Reading a nanobody interface, mutation by mutation

The surface this nanobody covers belongs to a bacterial DUF1330 domain-containing protein. It is built from helices and adjoining loops, where alanines, leucines, a phenylalanine and a proline lie among several glutamates and an arginine.

Target sequence: MAVFIVSRVDIAEPERMVEYMRAAPATVEAFGGRYVVRTGNIEVIEGTATCDRMVVLEFPTREQALAWYHSELYRPLRDLRWQVAKASILLLDASAVPAS

Starting nanobody: EVQLVESGGGLVQPGGSLRLSCAASGRTSGIKLMAWYRQAPGKGRELVAGIDTRGSTYYADSVKGRFTISRDNAKNTLYLQMNSLRPEDTAVYYCAAVTLRRDDDDPSQYIATLYWGQGTLVTVSS

Predicted structure:
Amino acid sequence: MAVFIVSRVDIAEPERMVEYMRAAPATVEAFGGRYVVRTGNIEVIEGTATCDRMVVLEFPTREQALAWYHSELYRPLRDLRWQVAKASILLLDASAVPAS
Amino acid sequence: EVQLVESGGGLVQPGGSLRLSCAASGRTSGIKLMAWYRQAPGKGRELVAGIDTRGSTYYADSVKGRFTISRDNAKNTLYLQMNSLRPEDTAVYYCAAVTLRRDDDDPSQYIATLYWGQGTLVTVSS
């Protein structure tokens, strides 16, 4: 059963965030993941919550998703993202209805 | 550039074992992680197992307890010991390596690259 990593990102330093965005895909693929959604084109339909970018990753298992997030490979990029953006990141079961 | 060459594939009966090898050459000092993937006929490529430079490992659920990934750092060689093989394990197995380095022209930037081998066929059939 696939799992999803859903990220809502507010970008503080756009030029450095581009560095992160360029390098991150290879690290995701290394753990069997893929990008399902990667967009800055976000329209609020109800409520007031928004963000600069949304990312949805799909991994075959929870173990692979968490292994990616905590990996030595991803760590330098995670550290960079912490410096240049603020993110809210959720791991979702494939059968779960997304909270929004 | 990194080059990866797999070997050790073949035909084996259910319940049998095989050991795959992957020799890495070229600019291997930048490798942060190595992994095995497989692609069955008519299916997408899926991760089987990975290992980082510290020896930390992870496995797909379908192979856990049956397959063991390992790495010989002195030989720059990745291994996959496959035990208790099942017909569902039939696939082309690919070695992969991931490098992460700073850009020579702009050290504030990262470059991540995923390299693939040519694949080795494993067939599990009675």
């Amino acid at each position: 059963m696939a799992v999803f990593i859903v990220s809502r990102v507010d970008i503080a330093e756009p030029e450095r965030m581009v560095e992160y965005m360029r390098a991150a895909p290879a690290t995701v693929e290394a753990f069997g993941g893929r990008y399902v959604v990667r967009t800055g084109n976000i329209e609020v339909i109800e409520g007031t919550a928004t963000c600069d970018r949304m990312v949805v990753l799909e991994f075959p298992t929870r173990e692979q998703a968490l292994a990616w997030y905590h990996s030595e490979l991803y760590r330098p990029l995670r550290d960079l993202r912490w410096q240049v953006a603020k993110a809210s990141i959720l791991l979702l079961d494939a059968s779960a209805v997304p909270a929004s | 550039e990194v080059q990866l060459v797999e070997s050790g594939g073949g035909l084996v009966q259910p319940g049998g074992s095989l050991r795959l090898s992957c020799a890495a050459s070229g600019r291997t000092s930048g490798i942060k992680l190595m992994a095995w993937y497989r692609q069955a006929p008519g299916k997408g490529r899926e991760l089987v197992a990975g290992i980082d430079t510290r020896g930390s490992t992870y496995y797909a659920d379908s192979v856990k307890g049956r397959f063991t990934i390992s790495r010989d750092n002195a030989k720059n060689t990745l291994y996959l010991q496959m035990n208790s093989l099942r017909p569902e394990d039939t696939a082309v197995y690919y070695c992969a390596a991931v490098t992460l380095r700073r850009d020579d022209d702009d050290p504030s930037q990262y470059i991540a690259t995923l390299y693939w081998g040519q694949g080795t066929l494993v067939t599990v059939s009675s």

Nothing here is measured at the bench: both the structures and the effect of each mutation are computer predictions. Each trial alters the parent, meaning the best design so far, and is judged against it. Mutated residues always belong to the binder.

1. Binder Ala35, in CDR1, only grazes target Ala30. What does A35E do? Result: The variant ranks far worse, and the parent stays. No reliable bound arrangement emerges, so there are no new contacts to inspect. A long, charged side chain probably finds neither room nor a partner beside that small nonpolar residue.

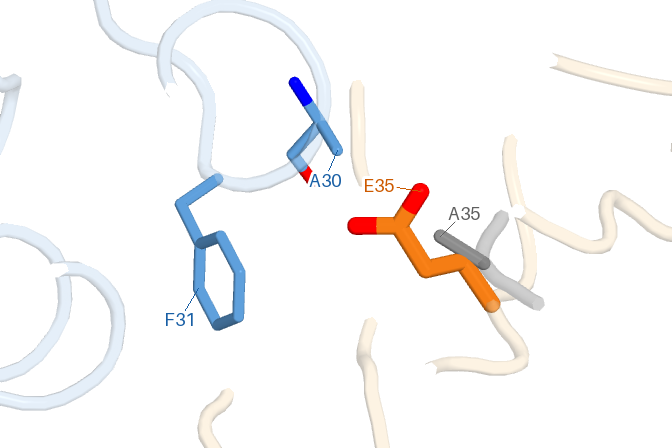
A35E beside target Ala30 and Phe31, with the old side chain in gray, the new one in orange and target residues in blue. Dashes in these pictures mark polar contacts in a single prediction; a bond that most other predictions lack is treated as absent in the text.

2. In CDR3, Leu100 rests on target Pro76 and Leu77, Tyr110 covers those residues and Leu80, and Thr113 has no lasting contact. How does L100Y+Y110I+T113I fare? Result: It underperforms badly in silico and is dropped. The binder cannot be placed with confidence. Reshaping two side chains on one hydrophobic patch may spoil the fit, though no single mutation can be blamed.

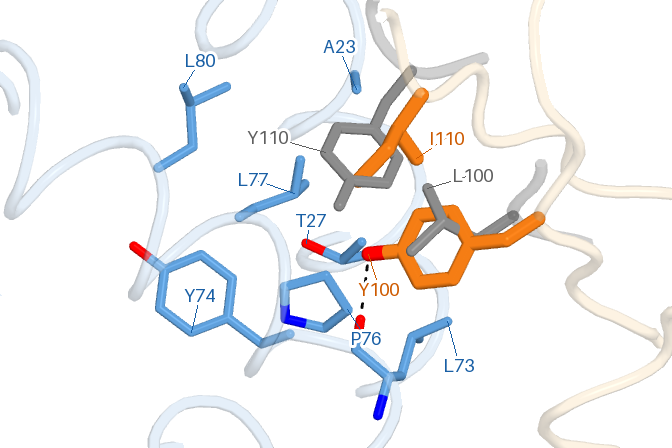
L100Y and Y110I, with target residues including Pro76, Leu77 and Leu80.

3. What about L100I alone, which exchanges the leucine lying against target Pro76 and Leu77 for its isomer? Result: This is predicted to weaken binding greatly, so Leu100 remains. The modelled complex becomes uncertain. Since size and hydrophobicity hardly change, the likely problem is shape: isoleucine branches closer to the backbone.

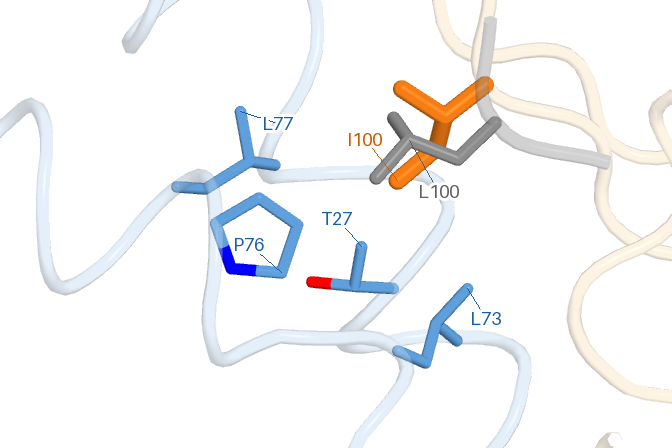
L100I near target Thr27, Leu73, Pro76 and Leu77.

4. Further along CDR3, Leu114 leans on target Glu29. What does the same exchange, L114I, do here? Result: The variant ranks better and becomes the parent. Ile114 keeps the contact with target Glu29 and adds Ala26, about a helical turn away. Its branch near the backbone may seat it more snugly against this helix.

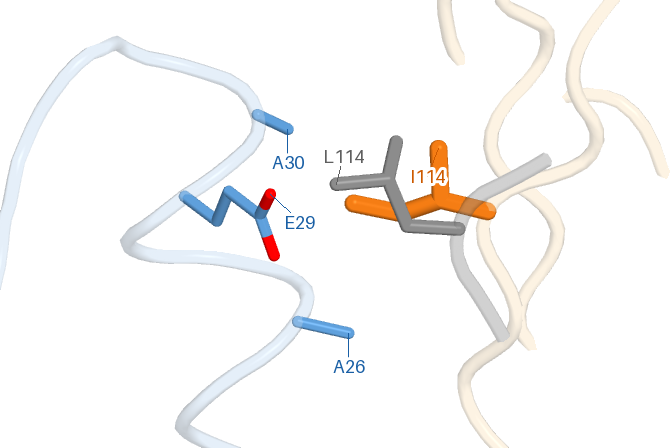
L114I beside target Ala26, Glu29 and Ala30.

5. Tyr58, in CDR2, lies against target Phe31 and hydrogen-bonds to the backbone of target Ala30. What follows from Y58N? Result: The mutation is predicted to diminish binding and is set aside. Asn58 still meets Phe31 but lacks the hydrogen bond, while binder Leu33 picks up target Ala30. A small polar amide is probably a poorer neighbor for the phenylalanine ring.

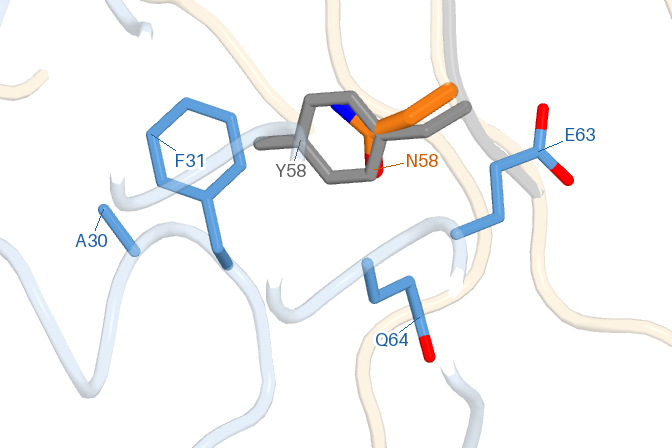
Y58N with target Ala30, Phe31, Glu63 and Gln64.

6. Return to Leu100 and its target partners Pro76 and Leu77. How does L100Q compare with the parent? Result: It ranks far worse, and leucine is retained. The prediction settles on no trustworthy complex. Burying an amide against nonpolar side chains would plausibly cost it hydrogen bonds to water without supplying replacements.

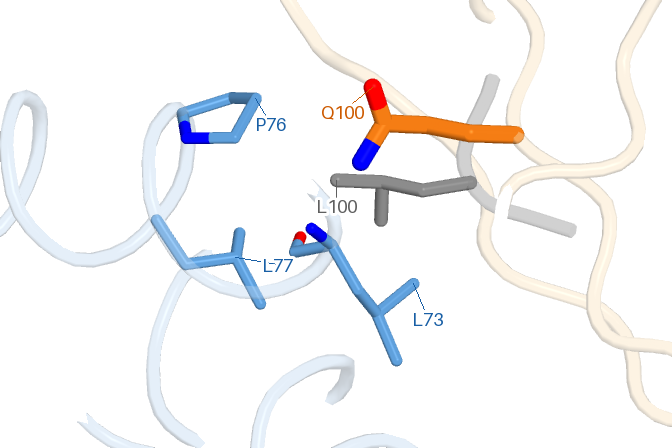
L100Q laid onto the parent's pose, near target Leu73, Pro76 and Leu77.

7. In the parent's CDR3, Gln109 brushes target Glu19 and Arg22, Tyr110 sits on target Pro76 and Leu77, and Ile111 makes no consistent contact. What comes of Q109K+Y110W+I111V? Result: Together they are predicted to boost binding, and all three pass into the new parent. Lys109 forms a salt bridge with Glu19, although it lies near the similarly charged Arg22. Trp110 keeps the tyrosine's partners, and Val111 remains unengaged. The charge pair or the broader ring could be responsible, but this trial cannot separate the mutations.

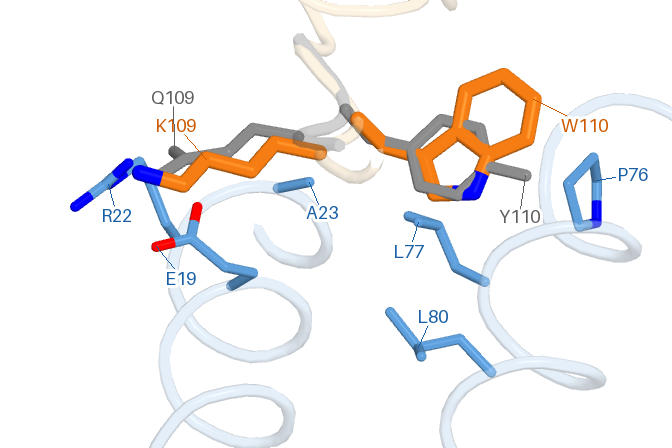
Y110W and Q109K, with target residues including Glu19, Arg22, Pro76 and Leu77.

8. Ile114 touches target Ala26 and Glu29. What happens with the smaller, more polar side chain of I114T? Result: The ranking is about level, and the parent keeps isoleucine. Thr114 merely skims Ala26. Elsewhere, binder Tyr37 loses its hydrogen bond to target Ala30, and binder Leu47 and Val98 lose packing on target Gln64 and Ala30, respectively. These losses do not explain a tie. Perhaps what matters is branching at the beta carbon, which threonine shares with isoleucine and leucine lacks.

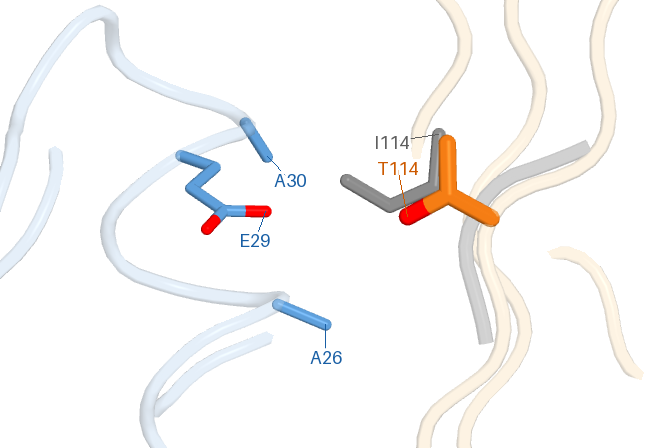
I114T beside target Ala26, Glu29 and Ala30.

9. Next door, Thr113 makes only glancing contact with target Ala26. Where does T113Q land? Result: It performs much like the parent in silico and is not adopted. Gln113 touches Ala26 just as lightly, suggesting a peripheral position. The hydrogen bond from binder Tyr37 to target Ala30 and the contact of binder Leu47 with target Gln64 again disappear without evident cost.

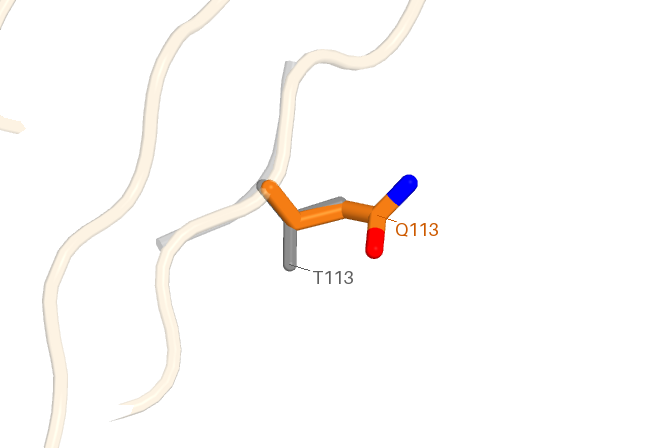
T113Q, with no target residue near enough to be drawn.

10. Tyr58 still reaches the target's Ala30 backbone and Phe31. What is the effect of Y58E? Result: Binding is predicted to weaken sharply, and the parent stands. No dependable docking geometry is found. A carboxylate would probably be ill suited both to the nonpolar Phe31 and to the negative charge of nearby target Glu63.

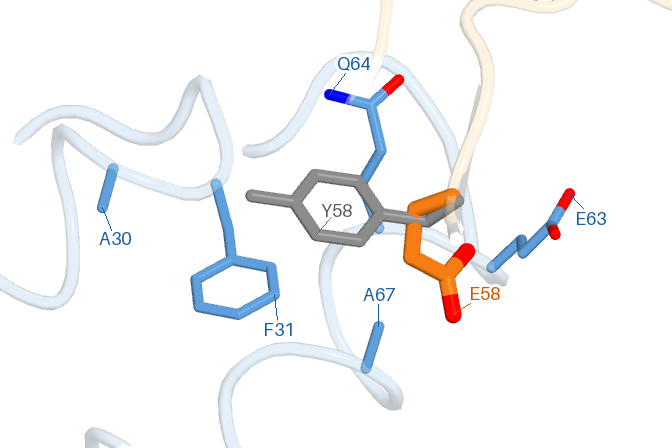
Y58E laid onto the parent's pose, with target residues including Phe31, Glu63 and Gln64.

11. Leu33 in CDR1 contacts target Phe31, Asp52 in CDR2 sits near the like charge of target Glu72, and Tyr58 engages target Ala30 and Phe31. What should we expect of L33I+D52L+Y58F? Result: The combination ranks far worse and is discarded. Ile33 keeps Phe31, Leu52 meets target Ser71, and Phe58 touches target Phe31 and Ala67 without the hydrogen bond. These reasonable-looking contacts leave the size of the drop unexplained, and removing an apparent charge repulsion does not rescue the set.

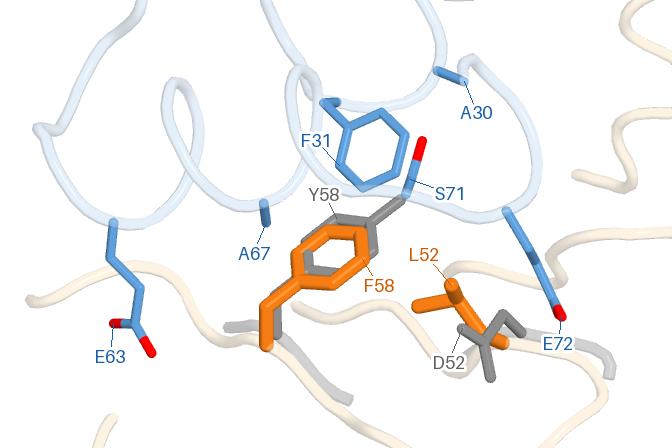
Y58F and D52L, with target residues including Phe31, Ala67, Ser71 and Glu72.

12. Val98, early in CDR3, nestles against target Ala30 and Leu73. How does V98L, one carbon larger, perform? Result: It underperforms by a wide margin in silico, so valine stays. Leu98 has the same partners, so the contacts offer no explanation. Losing the beta branch may disturb local packing or the base of the loop.

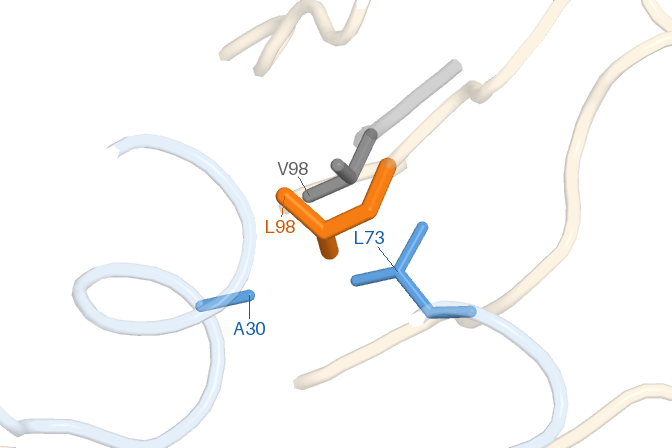
V98L with target Ala30 and Leu73.

13. And Y58V, which puts a short hydrocarbon in place of the tyrosine that contacts target Phe31 and bonds to the Ala30 backbone? Result: This variant outperforms the parent in silico and replaces it. Val58 fits against target Phe31, Glu63, Gln64 and Ala67. Binder Thr53 gains packing and a backbone hydrogen bond with target Glu72, while binder Leu47 and Ala112 let go of target Gly32 and Ala23, respectively. A compact nonpolar group seems to let CDR2 settle closer, outweighing the loss of the tyrosine's hydrogen bond.

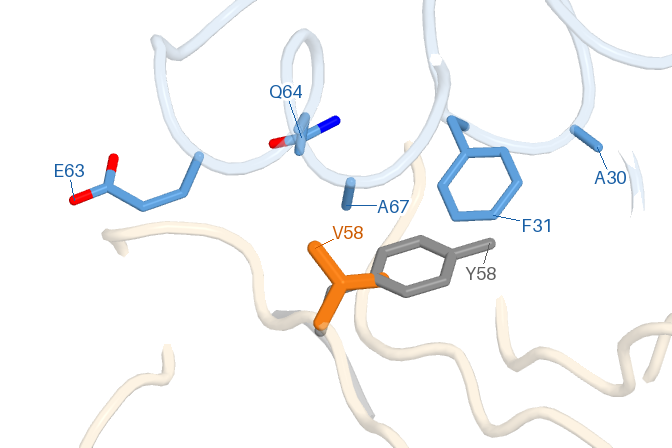
Y58V among target Ala30, Phe31, Glu63, Gln64 and Ala67.

14. Val98 continues to touch target Ala30 and Leu73. What if the extra carbon comes as V98I? Result: Predicted binding is essentially unchanged, and valine is kept. Ile98 holds both contacts. Because isoleucine is tolerated where leucine is not, beta branching appears to matter more here than volume.

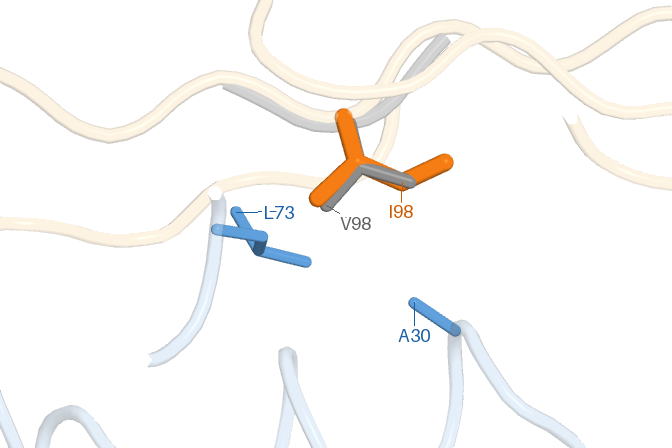
V98I with target Ala30 and Leu73.

15. Val58 lies on target Phe31, Glu63, Gln64 and Ala67. Lys109 now touches target Glu19 without a salt bridge, close to target Arg22. Trp110 makes a backbone hydrogen bond with that arginine and covers target Pro76 and Leu77. What does V58A+K109E+W110N bring? Result: It is predicted to diminish binding severely and goes no further. The binder's placement becomes unreliable. Stripping nonpolar surface from both 58 and 110 is a plausible cause, though the charge reversal may contribute.

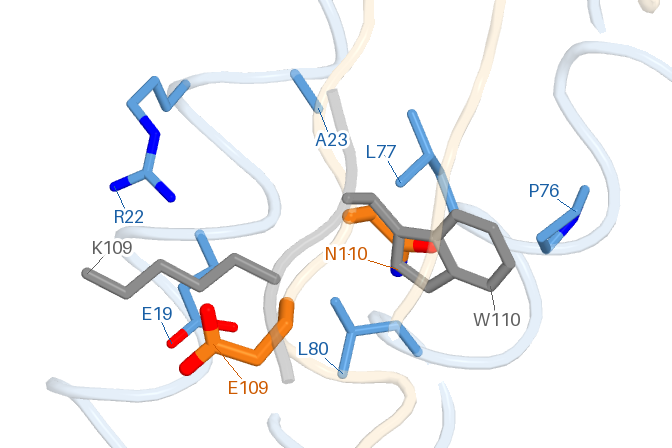
W110N and K109E, with target residues including Glu19, Arg22, Pro76 and Leu77.

16. Consider Lys109 alone, against target Glu19 and near target Arg22. How does K109R rank? Result: The two designs come out about even, so lysine stays. Arg109 makes a salt bridge with Glu19 but remains close to the positive Arg22. Such a bridge may be worth little when water competes for both charges.

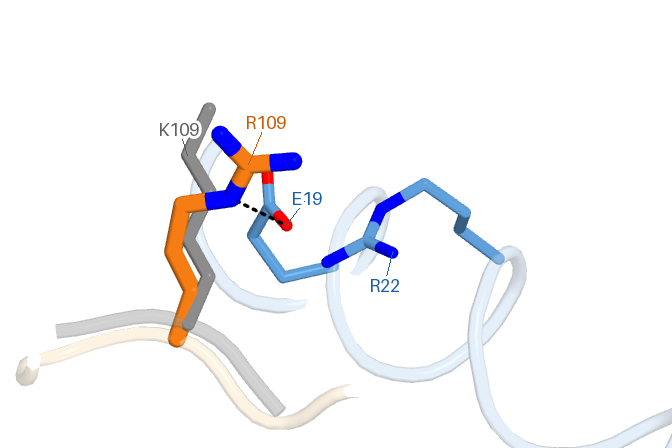
K109R beside target Glu19 and Arg22.

17. Leu33 rests against target Ala30 and Phe31, Thr99 in CDR3 has no regular partner, and Lys109 adjoins target Glu19 and Arg22. What becomes of L33V+T99M+K109N? Result: It ranks far below the parent, which is retained. Val33 touches target Phe31 and Leu73, Met99 finds no steady partner, and Asn109 stays on Glu19. Binder Thr53 loses its hydrogen bonds to target Glu72, although binder Arg54 gains a salt bridge there, binder Asp52 is no longer close to that charge, and binder Ala112 regains target Ala23. Shortening residue 33 may shift CDR2, but the cause is not isolated.

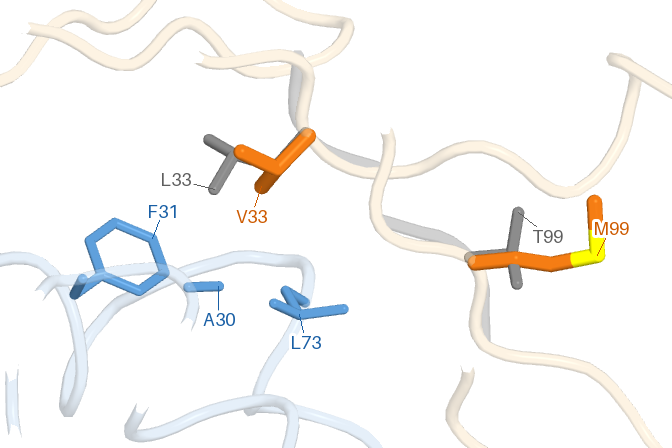
L33V and T99M, with target Ala30, Phe31 and Leu73.

18. What does K109P do, putting an uncharged, rigid ring where lysine meets target Glu19 near Arg22? Result: The ranking hardly moves, and the parent is unchanged. Pro109 still touches Glu19, and binder Ala112 recovers target Ala23. Positive charge at 109 therefore looks dispensable, which hints that the gain in trial 7 owes something to a feature other than the salt bridge.

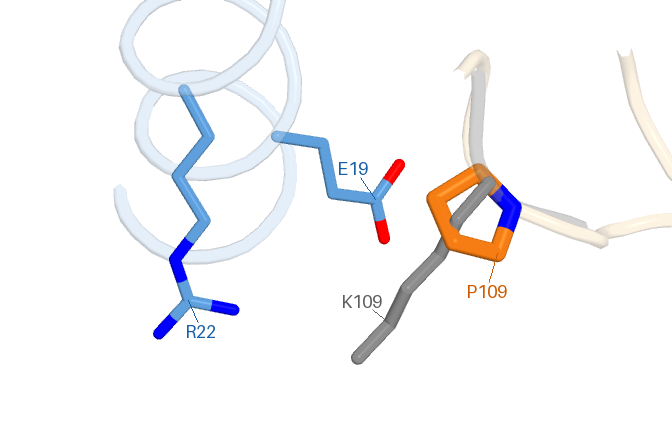
K109P beside target Glu19 and Arg22.

19. Val58 contacts target Phe31 and Ala67 along with the polar Glu63 and Gln64. How does V58Q fare in this mixed setting? Result: It is predicted to weaken binding greatly, and valine remains. Gln58 keeps only Phe31. In the framework, Leu47 trades target Gln64 for Gly32, and binder Asp61 leaves target Thr61 and Glu63. The longer polar side chain probably eases this edge of the binder away from the target.

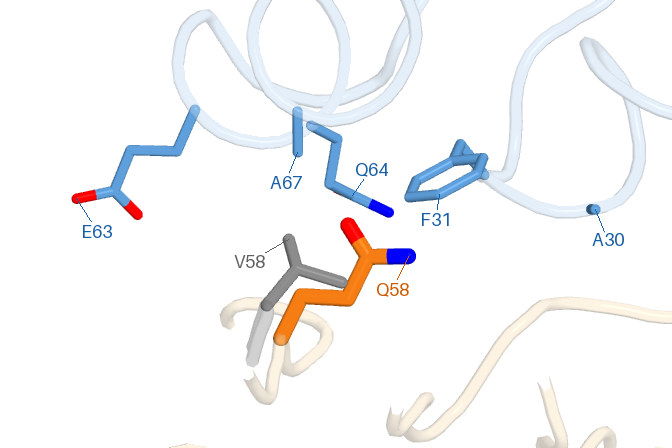
V58Q among target Ala30, Phe31, Glu63, Gln64 and Ala67.

The best design overall is the variant from trial 13. It carries Y58V+Q109K+Y110W+I111V+L114I, ranks far better than the start and has a confidently predicted interface.

Final sequence: EVQLVESGGGLVQPGGSLRLSCAASGRTSGIKLMAWYRQAPGKGRELVAGIDTRGSTVYADSVKGRFTISRDNAKNTLYLQMNSLRPEDTAVYYCAAVTLRRDDDDPSKWVATIYWGQGTLVTVSS

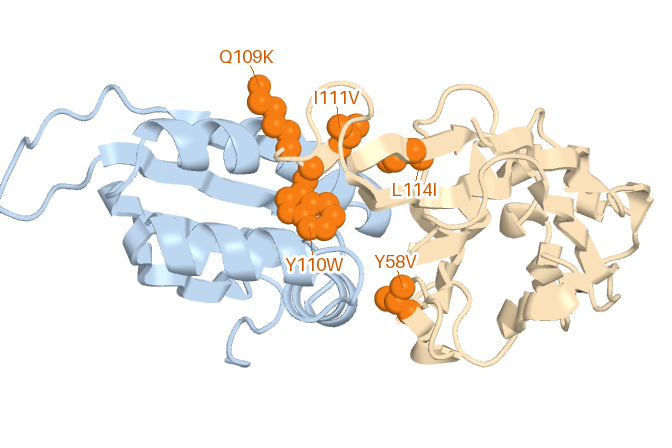
The whole final complex, with the target in pale blue, the binder in pale orange and the side chains that differ from the start as orange spheres.

So what does this target want from a binder? The predictions favor nonpolar side chains of particular shapes: leucine at 100 on target Pro76 and Leu77, valine at 58 against target Phe31 and Ala67, and valine or isoleucine at 98 against target Ala30 and Leu73. At 114, beside target Ala26, they favor a beta-branched residue, with isoleucine and threonine about equal. Tryptophan at 110 and leucine at 33 belong to the best design, though both positions change only in combinations. Around this core, binder Tyr37 hydrogen-bonds to the backbone of target Glu29 and Ala30, binder Thr53 bonds to target Glu72, and binder Lys64 pairs with target Glu63, all untested by mutation. Positions 109 and 113 tolerate the single substitutions tried.

The predictions disfavor glutamate at 35, amides or glutamate at 58, leucine at 98, and isoleucine or glutamine at 100. On this surface, they reward a close nonpolar fit more reliably than an added salt bridge, and they do not treat leucine and isoleucine as interchangeable.